# Fitting a minibinder to DinB, side chain by side chain

A tryptophan sits on one helix of DinB, a protein from Bacillus subtilis, with a glycine beside it and leucines nearby. This patch, together with several histidines and a loop containing proline and serine, is the site addressed by our 64-residue, three-helix minibinder.

The target sequence: MSDFAFKLYEYNVWANQQIFNRLKELPKEIYHQEIQSVFPSISHVLSHVYLSDLGWIEVFSGKTLSDALALAEQLKEQTEAKEIEEMEDLFLRLSERYILFLQQKEQLNKPLQIQNPSSGIMKTTVSELLPHVVNHGTYHRGNITAMLRQAGYASAPTDYGLYLFMTKTEKA

The starting binder: MTERDEELEKRTREFLAFLMFFMPDEDAARAFIERLRRENAGDPEKQRLVDLAEAQVERLFRGS

Structure prediction before any mutation:
């Protein structure tokens, strides 16, 4: 049986690619433009998503959340400074790492222990947490859409239902 | 630095990591911190942990 969590991740890759394709159509200055929002620019949103997704694959691979935070802190400034094409490449390479990891069925059922600051350890699995990565991506693509509108531009459509419609529709 | 201080620093780092990976932005992280502060009003050790994390939360989500 196909794992829905893996299929959701494939959607996440497609959706992020739509955002990068749209950003490459816009004036280059939009990427780093300061916009009054929950993040100071679209580049900060995408840097945050990238570092979050990087942290999660480290955790899925056996690192602690503290290890993942340390890596994110190490890479934060350089990631935020990258231009659109460099960030697109980082996301592509990260997605390739995710896909290779997730194609191994045993990794989806891999038990994880996550420290909870108030009550100790949460026990879960890679397959249970992977939708969090996708939902977090969706959340921030919504932020990017709103920020683009504030700057005077429409975003790209990235809805999961649209993805299914475009990828599962048979030719007439 | 005492052993107690080192343990508190470790717990603070663990809490910040939790915020980074389970909260989508600074506003959500601060809302969660406020909820924990209220829920643990009678626990000075937890209040100190929350205070130390709150002092660093801006850096988790913003670059400056």
């Amino acid at each position: 049986m196909s794992d829905f969590a893996f299929k959701l991740y494939e959607y996440n890759v497609w959706a992020n690619q739509q955002i990068f394709n749209r950003l490459k159509e816009l004036p280059k200055e939009i990427y780093h433009q300061e916009i009054q929002s929950v993040f100071p620019s679209i580049s900060h949103v995408l840097s945050h998503v990238y570092l979050s997704d990087l942290g999660w694959i480290e955790v899925f691979s056996g690192k602690t959340l503290s290890d993942a935070l340390a890596l994110a802190e190490q890479l934060k400034e350089q990631t935020e400074a990258k231009e659109i094409e460099e960030m697109e490449d980082l996301f592509l390479r990260l997605s390739e790492r995710y896909i290779l990891f997730l194609q191994q069925k045993e990794q989806l059922n891999k038990p994880l222990q996550i420290q909870n600051p108030s009550s100790g350890i949460m026990k879960t699995t890679v397959s249970e947490l992977l939708p969090h990565v996708v939902n977090h991506g969706t959340y921030h693509r919504g932020n990017i859409t709103a920020m683009l509108r504030q700057a005077g531009y429409a975003s790209a459509p990235t809805d999961y239902g649209l993805y299914l419609f475009m990828t599962k529709t048979e030719k007439a | 630095m005492t052993e107690r201080d080192e343990e508190l620093e470790k717990r603070t780092r663990e809490f910040l990591a939790f915020l980074m990976f389970f909260m989508p932005d600074e506003d959500a992280a601060r809302a969660f911190i406020e909820r924990l502060r209220r829920e643990n009003a009678g626990d000075p050790e937890k209040q100190r942990l929350v205070d130390l994390a709150e002092a660093q939360v801006e850096r988790l989500f913003r670059g400056s």

Every structure and every change in binding described here is a computed prediction, unconfirmed by measurement. Each step makes a few replacements in the running best and is compared with it. Residues belong to the binder unless marked as the target's.

## Step 1: Arg13 to Glu, Met20 to Tyr, Lys46 to Gln

So here's the deal with this variant: it is predicted to bind slightly better. On the first helix, Tyr20 keeps methionine's contacts with target His48 and Leu69, and its ring also reaches target Ala72. On the third, Gln46 settles against target Ser118, which lysine only grazed. Position 13 gives up its salt bridge to target Glu73, but Arg59 forms one instead.

Fuller packing may explain the gain, though no single replacement can claim it. All three enter the running best.

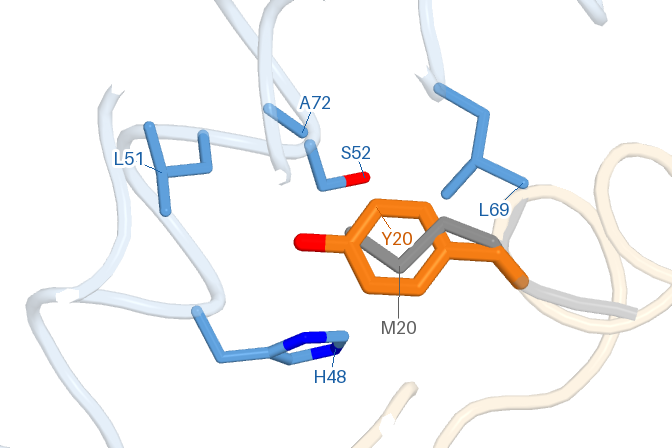
Met20 to Tyr, with the old side chain in gray, the new one in orange, and target residues including His48, Leu69 and Ala72 in blue. These views use one predicted model apiece and draw its polar contacts as dashes; the discussion ignores those that don't recur across predictions.

## Step 2: Glu6 to Arg, Arg11 to Ala

When introduced into this binder, these replacements have almost no effect on predicted binding. Both lie early in the first helix, where position 6 has no lasting target contact and position 11 only brushes target Pro117, before and after. The running best stays as it is.

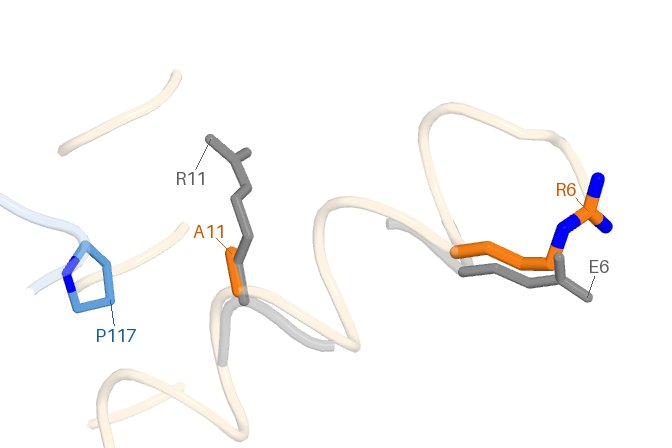
Arg11 to Ala and Glu6 to Arg, shown with target Pro117.

## Step 3: Glu14 to His, Ala17 to Gln, Phe21 to Met

This variant shows greatly reduced binding in the prediction. Phe21, on the first helix, nestles among target Ser52, Gly55, Trp56, Leu65, Ala68 and Leu69. Methionine loses target Ser52 and Leu69, suggesting that a flexible chain fills this pocket less well than a flat ring.

His14 also lacks glutamate's contact with target Pro117, while Gln17 adds target Ser66 but puts more bulk against target Leu65 and Leu69. Any of the three could contribute, and none is kept.

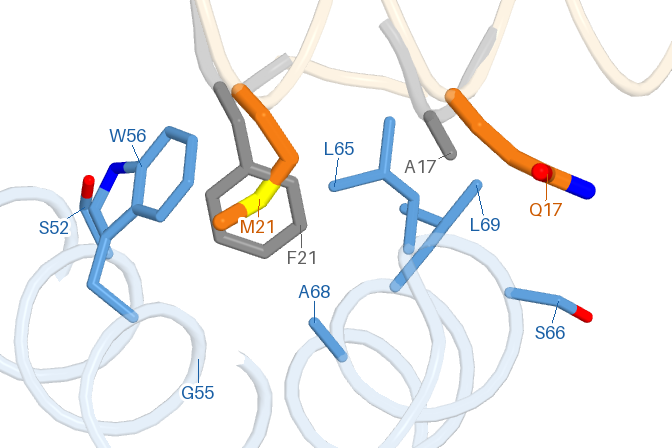
Phe21 to Met and Ala17 to Gln, with target Ser52, Trp56, Leu65, Ser66 and Leu69.

## Step 4: Phe21 to Leu, Phe22 to Leu, Ser64 to Asn

These replacements are expected to make a looser binder than the running best. Leu21 still rests on target Trp56 and Leu65 but leaves the rest of the pocket. Next door, Leu22 keeps target Trp56 and loses the target strand residues Ile114 and Met122. The tail position 64 makes no stable contact either way.

Leucine is hydrophobic too, so the likely problem is size and shape. The variant is set aside.

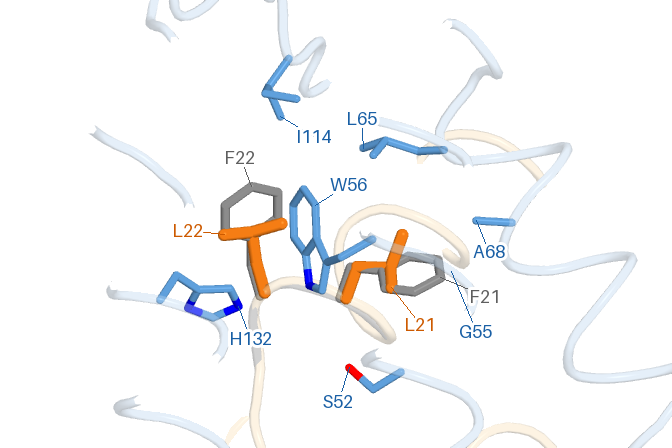
Phe21 to Leu and Phe22 to Leu, with target Trp56, Leu65, Ile114 and His132.

## Step 5: Phe15 to Leu, Phe22 to Met

As modelled, this pair probably makes little difference to binding. Leu15 lies against target Pro117 just as phenylalanine did. Met22 retains target Trp56 without reaching target Ile114 or Met122, but Phe18 picks up the Ile114 contact, which may compensate. Neither ring seems essential, though the running best keeps both at this step.

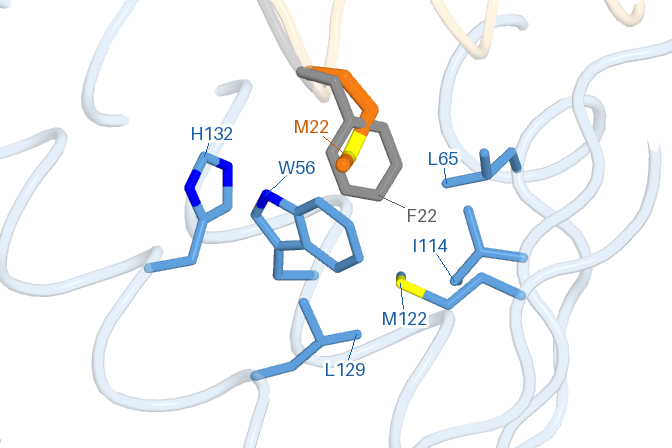
Phe22 to Met, with target Trp56, Ile114 and Met122.

## Step 6: Phe15 to Leu, Phe32 to Tyr

Note on this pair: predicted binding goes up. Leu15 again preserves the contact with target Pro117. On the second helix, Phe32 had no consistent partner on the target, whereas Tyr32 hydrogen bonds to target Asn116 and Ser119. Leu36 and Gln46 also gain interactions with target Ser118.

A hydroxyl suits this polar stretch, making tyrosine the plausible source of the gain, although it is not tested alone. Both replacements join the running best.

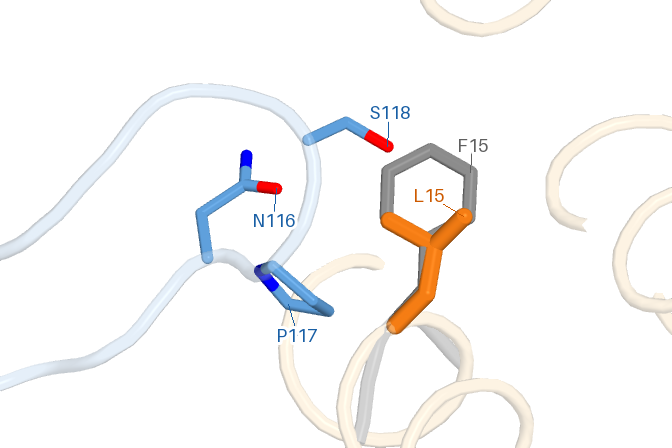
Phe15 to Leu, with target Asn116, Pro117 and Ser118.

## Step 7: Tyr20 to Phe, Gln46 to Lys

Here's the deal with this variant: its predicted binding is about the same. Phe20 covers target His48, Leu69 and Ala72 as tyrosine does, suggesting that the hydroxyl adds little here. Lys46 loses glutamine's hydrogen bond to the backbone of target Pro117 but still bonds to target Ser118. Tyr20 and Gln46 stay.

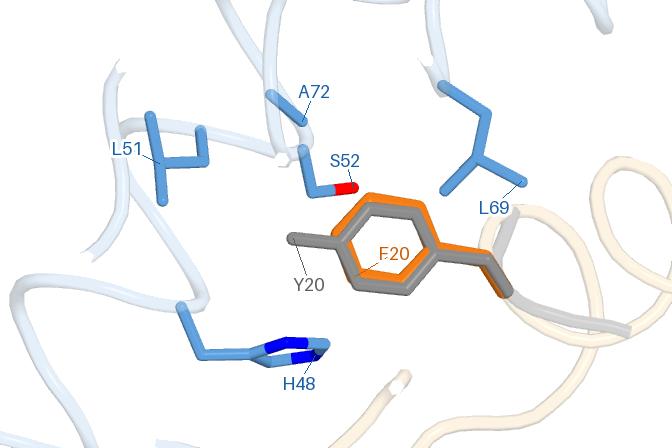
Tyr20 to Phe, with target His48, Leu69 and Ala72.

## Step 8: Phe22 to Asp, Val50 to Leu, Leu52 to Ala

Introduced together, these replacements impair predicted binding. Asp22 touches target Trp56 but loses target Ile114 and Met122. Methionine lost those contacts without evident harm, so the likelier cost is placing a charge in hydrophobic surroundings, where it must shed water.

On the third helix, position 50 still only skims target Ser118 and position 52 remains off the interface, though effects on the fold cannot be excluded. Nothing is carried forward.

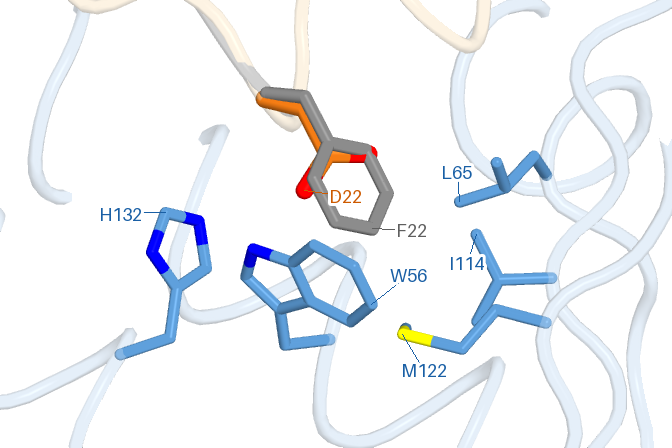
Phe22 to Asp, with target Trp56, Leu65, Ile114 and Met122.

## Step 9: Glu13 to Trp, Arg59 to Tyr

This pair is expected to leave the binder neither tighter nor looser than the running best. Glu13 merely grazes the target, while Trp13 spreads over target Ser66, Leu69, Ala70 and Glu73. Tyr59 trades the salt bridge with target Glu73 for a hydrogen bond, and Tyr20 slips off target Ala72.

Gains and losses may cancel, or the added surface may be worth little. Neither replacement is kept.

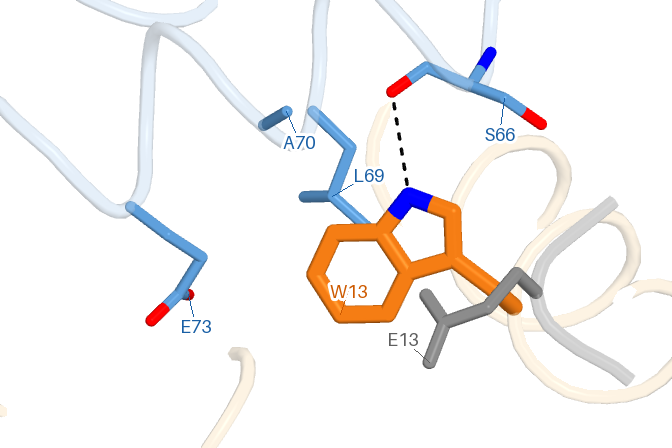
Glu13 to Trp, with target Ser66, Leu69, Ala70 and Glu73.

## Step 10: Ala17 to Gln, Pro24 to Tyr

By the prediction, these replacements probably impair binding severely. Pro24, in the loop after the first helix, leans on target Tyr139 while its backbone hydrogen bonds to target His48 and His140. Tyr24 still touches the histidines and reaches target Val38 and Phe39, but loses those bonds and the Tyr139 contact. Gln17 exchanges target Leu65 for target Glu73, and the whole binder shifts.

Proline's rigidity may hold the loop in place, and alanine's small size may let the helix sit close. Both are retained.

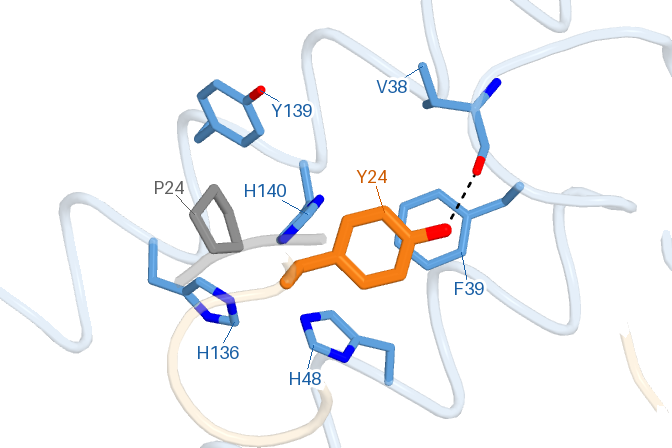
Pro24 to Tyr, with target Val38, Phe39, His48, Tyr139 and His140.

## Step 11: Phe21 to Trp, Asp27 to Met

This variant shows sharply reduced computed binding. Trp21 keeps all of phenylalanine's partners and adds a hydrogen bond to the backbone of target Leu65. Position 27, on the second helix, holds no contact in either form.

Those contacts do not explain the drop. The larger ring may nudge the binder outward, since Leu15, Ala17 and Leu36 lose touch with target Pro117, Leu69 and Ser118, respectively. The running best stands.

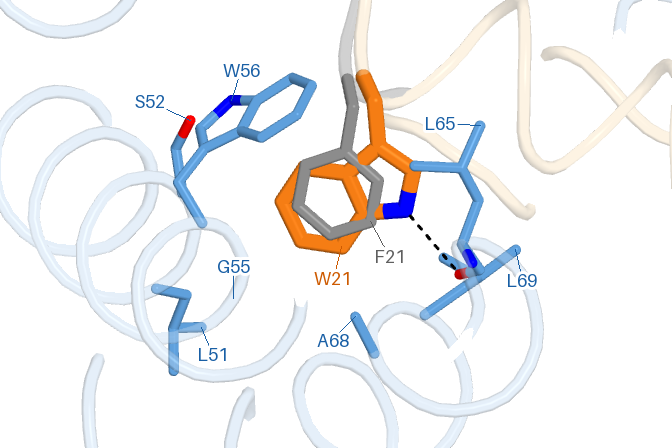
Phe21 to Trp, with target Gly55, Trp56, Leu65 and Ala68.

## Step 12: Arg4 to Ala, Phe22 to Met, Glu58 to Arg

Note on this trio: predicted binding edges up. As in step 5, Met22 keeps only target Trp56 from phenylalanine's partners, and Phe18 takes up target Ile114. Arg62 gains a hydrogen bond to the backbone of target Val38.

Positions 4 and 58, on the first and third helices, have no stable target contact before or after, so the source of this slight gain is unclear. All three replacements pass into the running best.

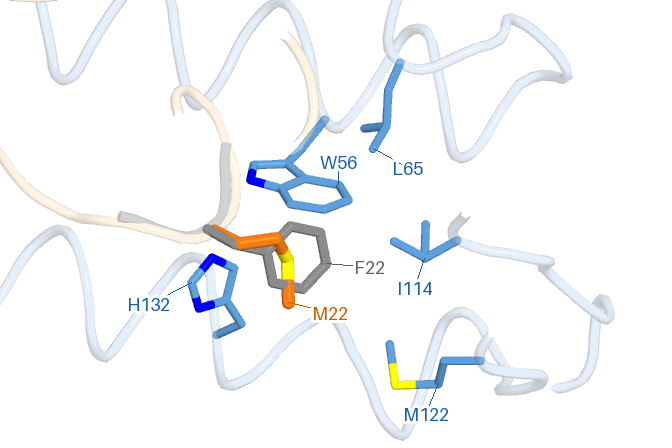
Phe22 to Met, with target Trp56, Leu65, Ile114 and Met122.

## Step 13: Glu6 to Arg, Arg11 to Ala, Asn40 to His

So here's the deal with this trio: modelled binding is about the same. On the second helix, Asn40 hardly reaches target Ser118, whereas His40 rests against it and hydrogen bonds to its backbone. Position 6 stays clear of the target, and position 11 still just brushes target Pro117. The new bond may simply replace one with water. The variant is not adopted.

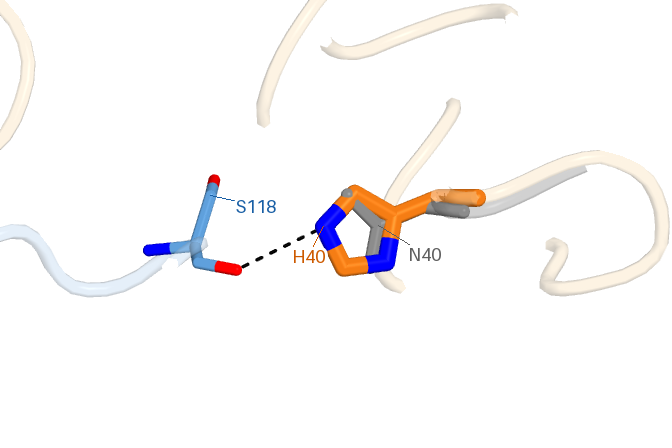
Asn40 to His, with target Ser118.

## Step 14: Asp5 to Glu, Glu6 to Arg, Asn40 to His

When introduced into the binder, this set leaves predicted binding essentially unchanged. His40 again turns a glancing touch on target Ser118 into packing and a hydrogen bond, while positions 5 and 6 remain outside the interface. With different companions, the extra contact still brings no visible benefit, and the running best is unchanged.

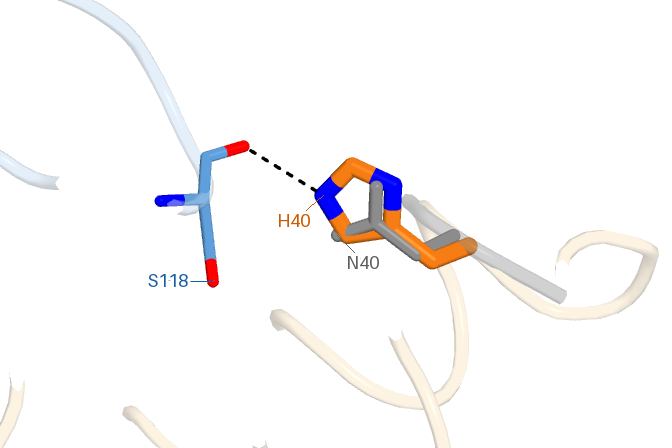
Asn40 to His, shown beside target Ser118.

## Step 15: Phe21 to Tyr, Gln46 to Met, Gly63 to Gln

This variant shows reduced predicted binding. Tyr21 keeps the pocket contacts and adds hydrogen bonds to the backbone of target Ala68 and Leu69. Met46 still touches target Ser118 but loses glutamine's hydrogen bond to it. In the tail, Gln63 bonds to target Glu77, where glycine only grazed target Lys76.

The hydroxyl may crowd a snug pocket, or the lost bond at position 46 may matter. None of the three is kept.

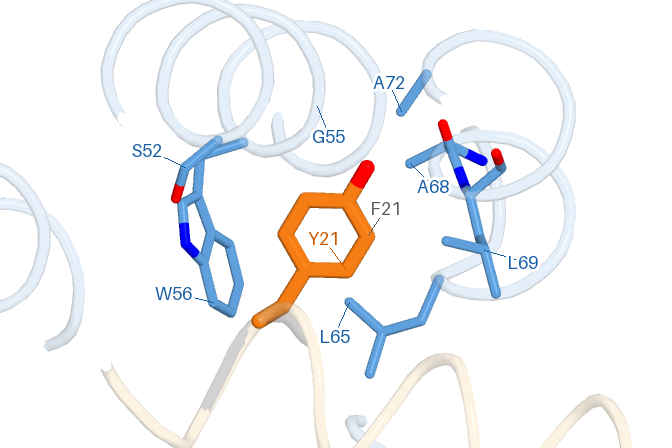
Phe21 to Tyr, with target Trp56, Ala68, Leu69 and Ala72.

## Step 16: Glu6 to Arg, Arg48 to Ala

Relative to the running best, this pair is predicted to make the binder neither tighter nor looser. Neither position 6 nor position 48, on the third helix, engages the target before or after. Tail contacts rearrange and Arg59 loses its salt bridge to target Glu73, suggesting that this bridge is dispensable. The replacements are left behind.

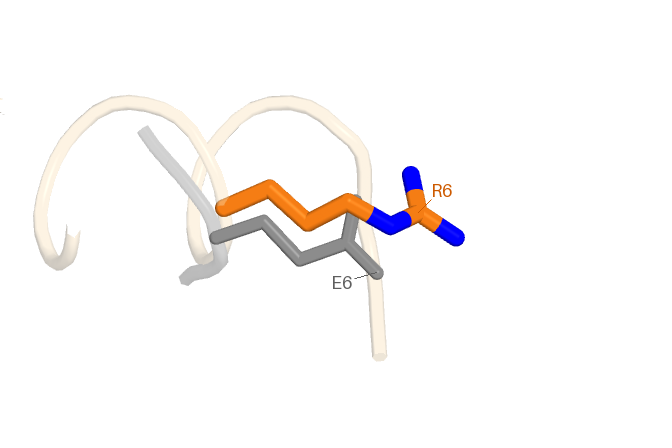
Glu6 to Arg, with no target residue near enough to be drawn.

## Step 17: Phe21 to Thr, Asp27 to Gly, Gly63 to Trp

As computed, these replacements probably weaken binding a great deal. Small, polar Thr21 keeps target Trp56 and Leu65 and the backbone bond to target His132, but loses the rest of the pocket. Gly27 gives up a faint touch on target Val38 and may loosen its own helix.

Trp63, unlike glycine, spreads across target Val38, Phe39, Pro40, His44 and Glu80, yet this new surface apparently cannot offset the losses. The variant is dropped.

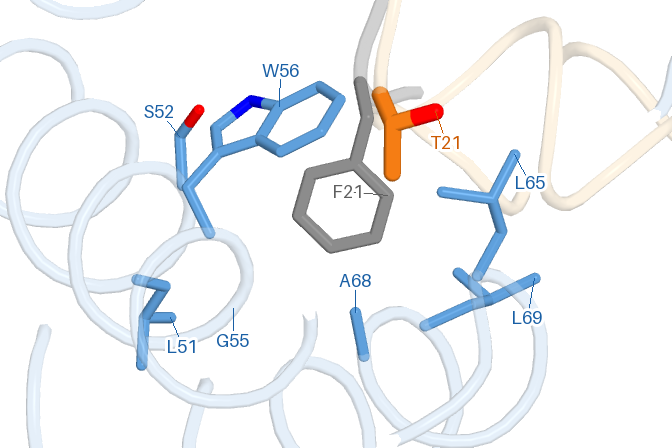
Phe21 to Thr, with target Ser52, Gly55, Trp56, Leu65 and Leu69.

## The overall best

The design from step 12 is the best of the series and is predicted to bind far better than the start. It carries Arg4 to Ala, Arg13 to Glu, Phe15 to Leu, Met20 to Tyr, Phe22 to Met, Phe32 to Tyr, Lys46 to Gln and Glu58 to Arg.

Its sequence: MTEADEELEKRTEELLAFLYFMMPDEDAARAYIERLRRENAGDPEQQRLVDLAEAQVRRLFRGS

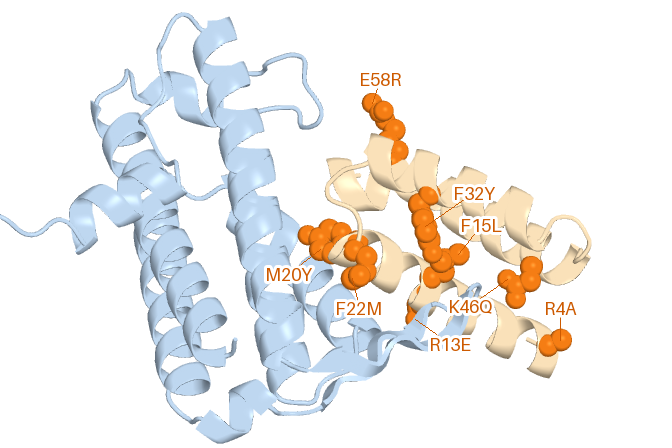
The whole final complex, with the target in pale blue, the binder in pale orange and the side chains that differ from the start as orange spheres.

## What DinB wants from a binder

The predictions favor phenylalanine at position 21, in the pocket beside target Trp56. Variants with Met, Leu, Thr, Tyr or Trp there all fare worse. Each carries other replacements, but together they suggest a pocket sized for a plain phenyl ring. Around it, the favored designs have a small Ala17, an aromatic ring at position 20 against target His48 and Leu69, and hydrophobic Met or Phe at position 22. Pro24 presents its backbone to target His48 and His140.

Along target Asn116 to Ser119, the predictions favor mixed chemistry: Leu or Phe at position 15 against the proline, and hydrogen-bonding side chains at positions 32 and 46. The clearest modelled gain comes with Tyr32 and Leu15 together.

The predictions argue against resizing the ring at position 21, putting a negative charge at position 22, or combining bulk at position 17 with the loss of Pro24. They show little reward for extra contacts at positions 13, 40 and 63, so a close fit at the center of the site appears to count for more than a wider footprint.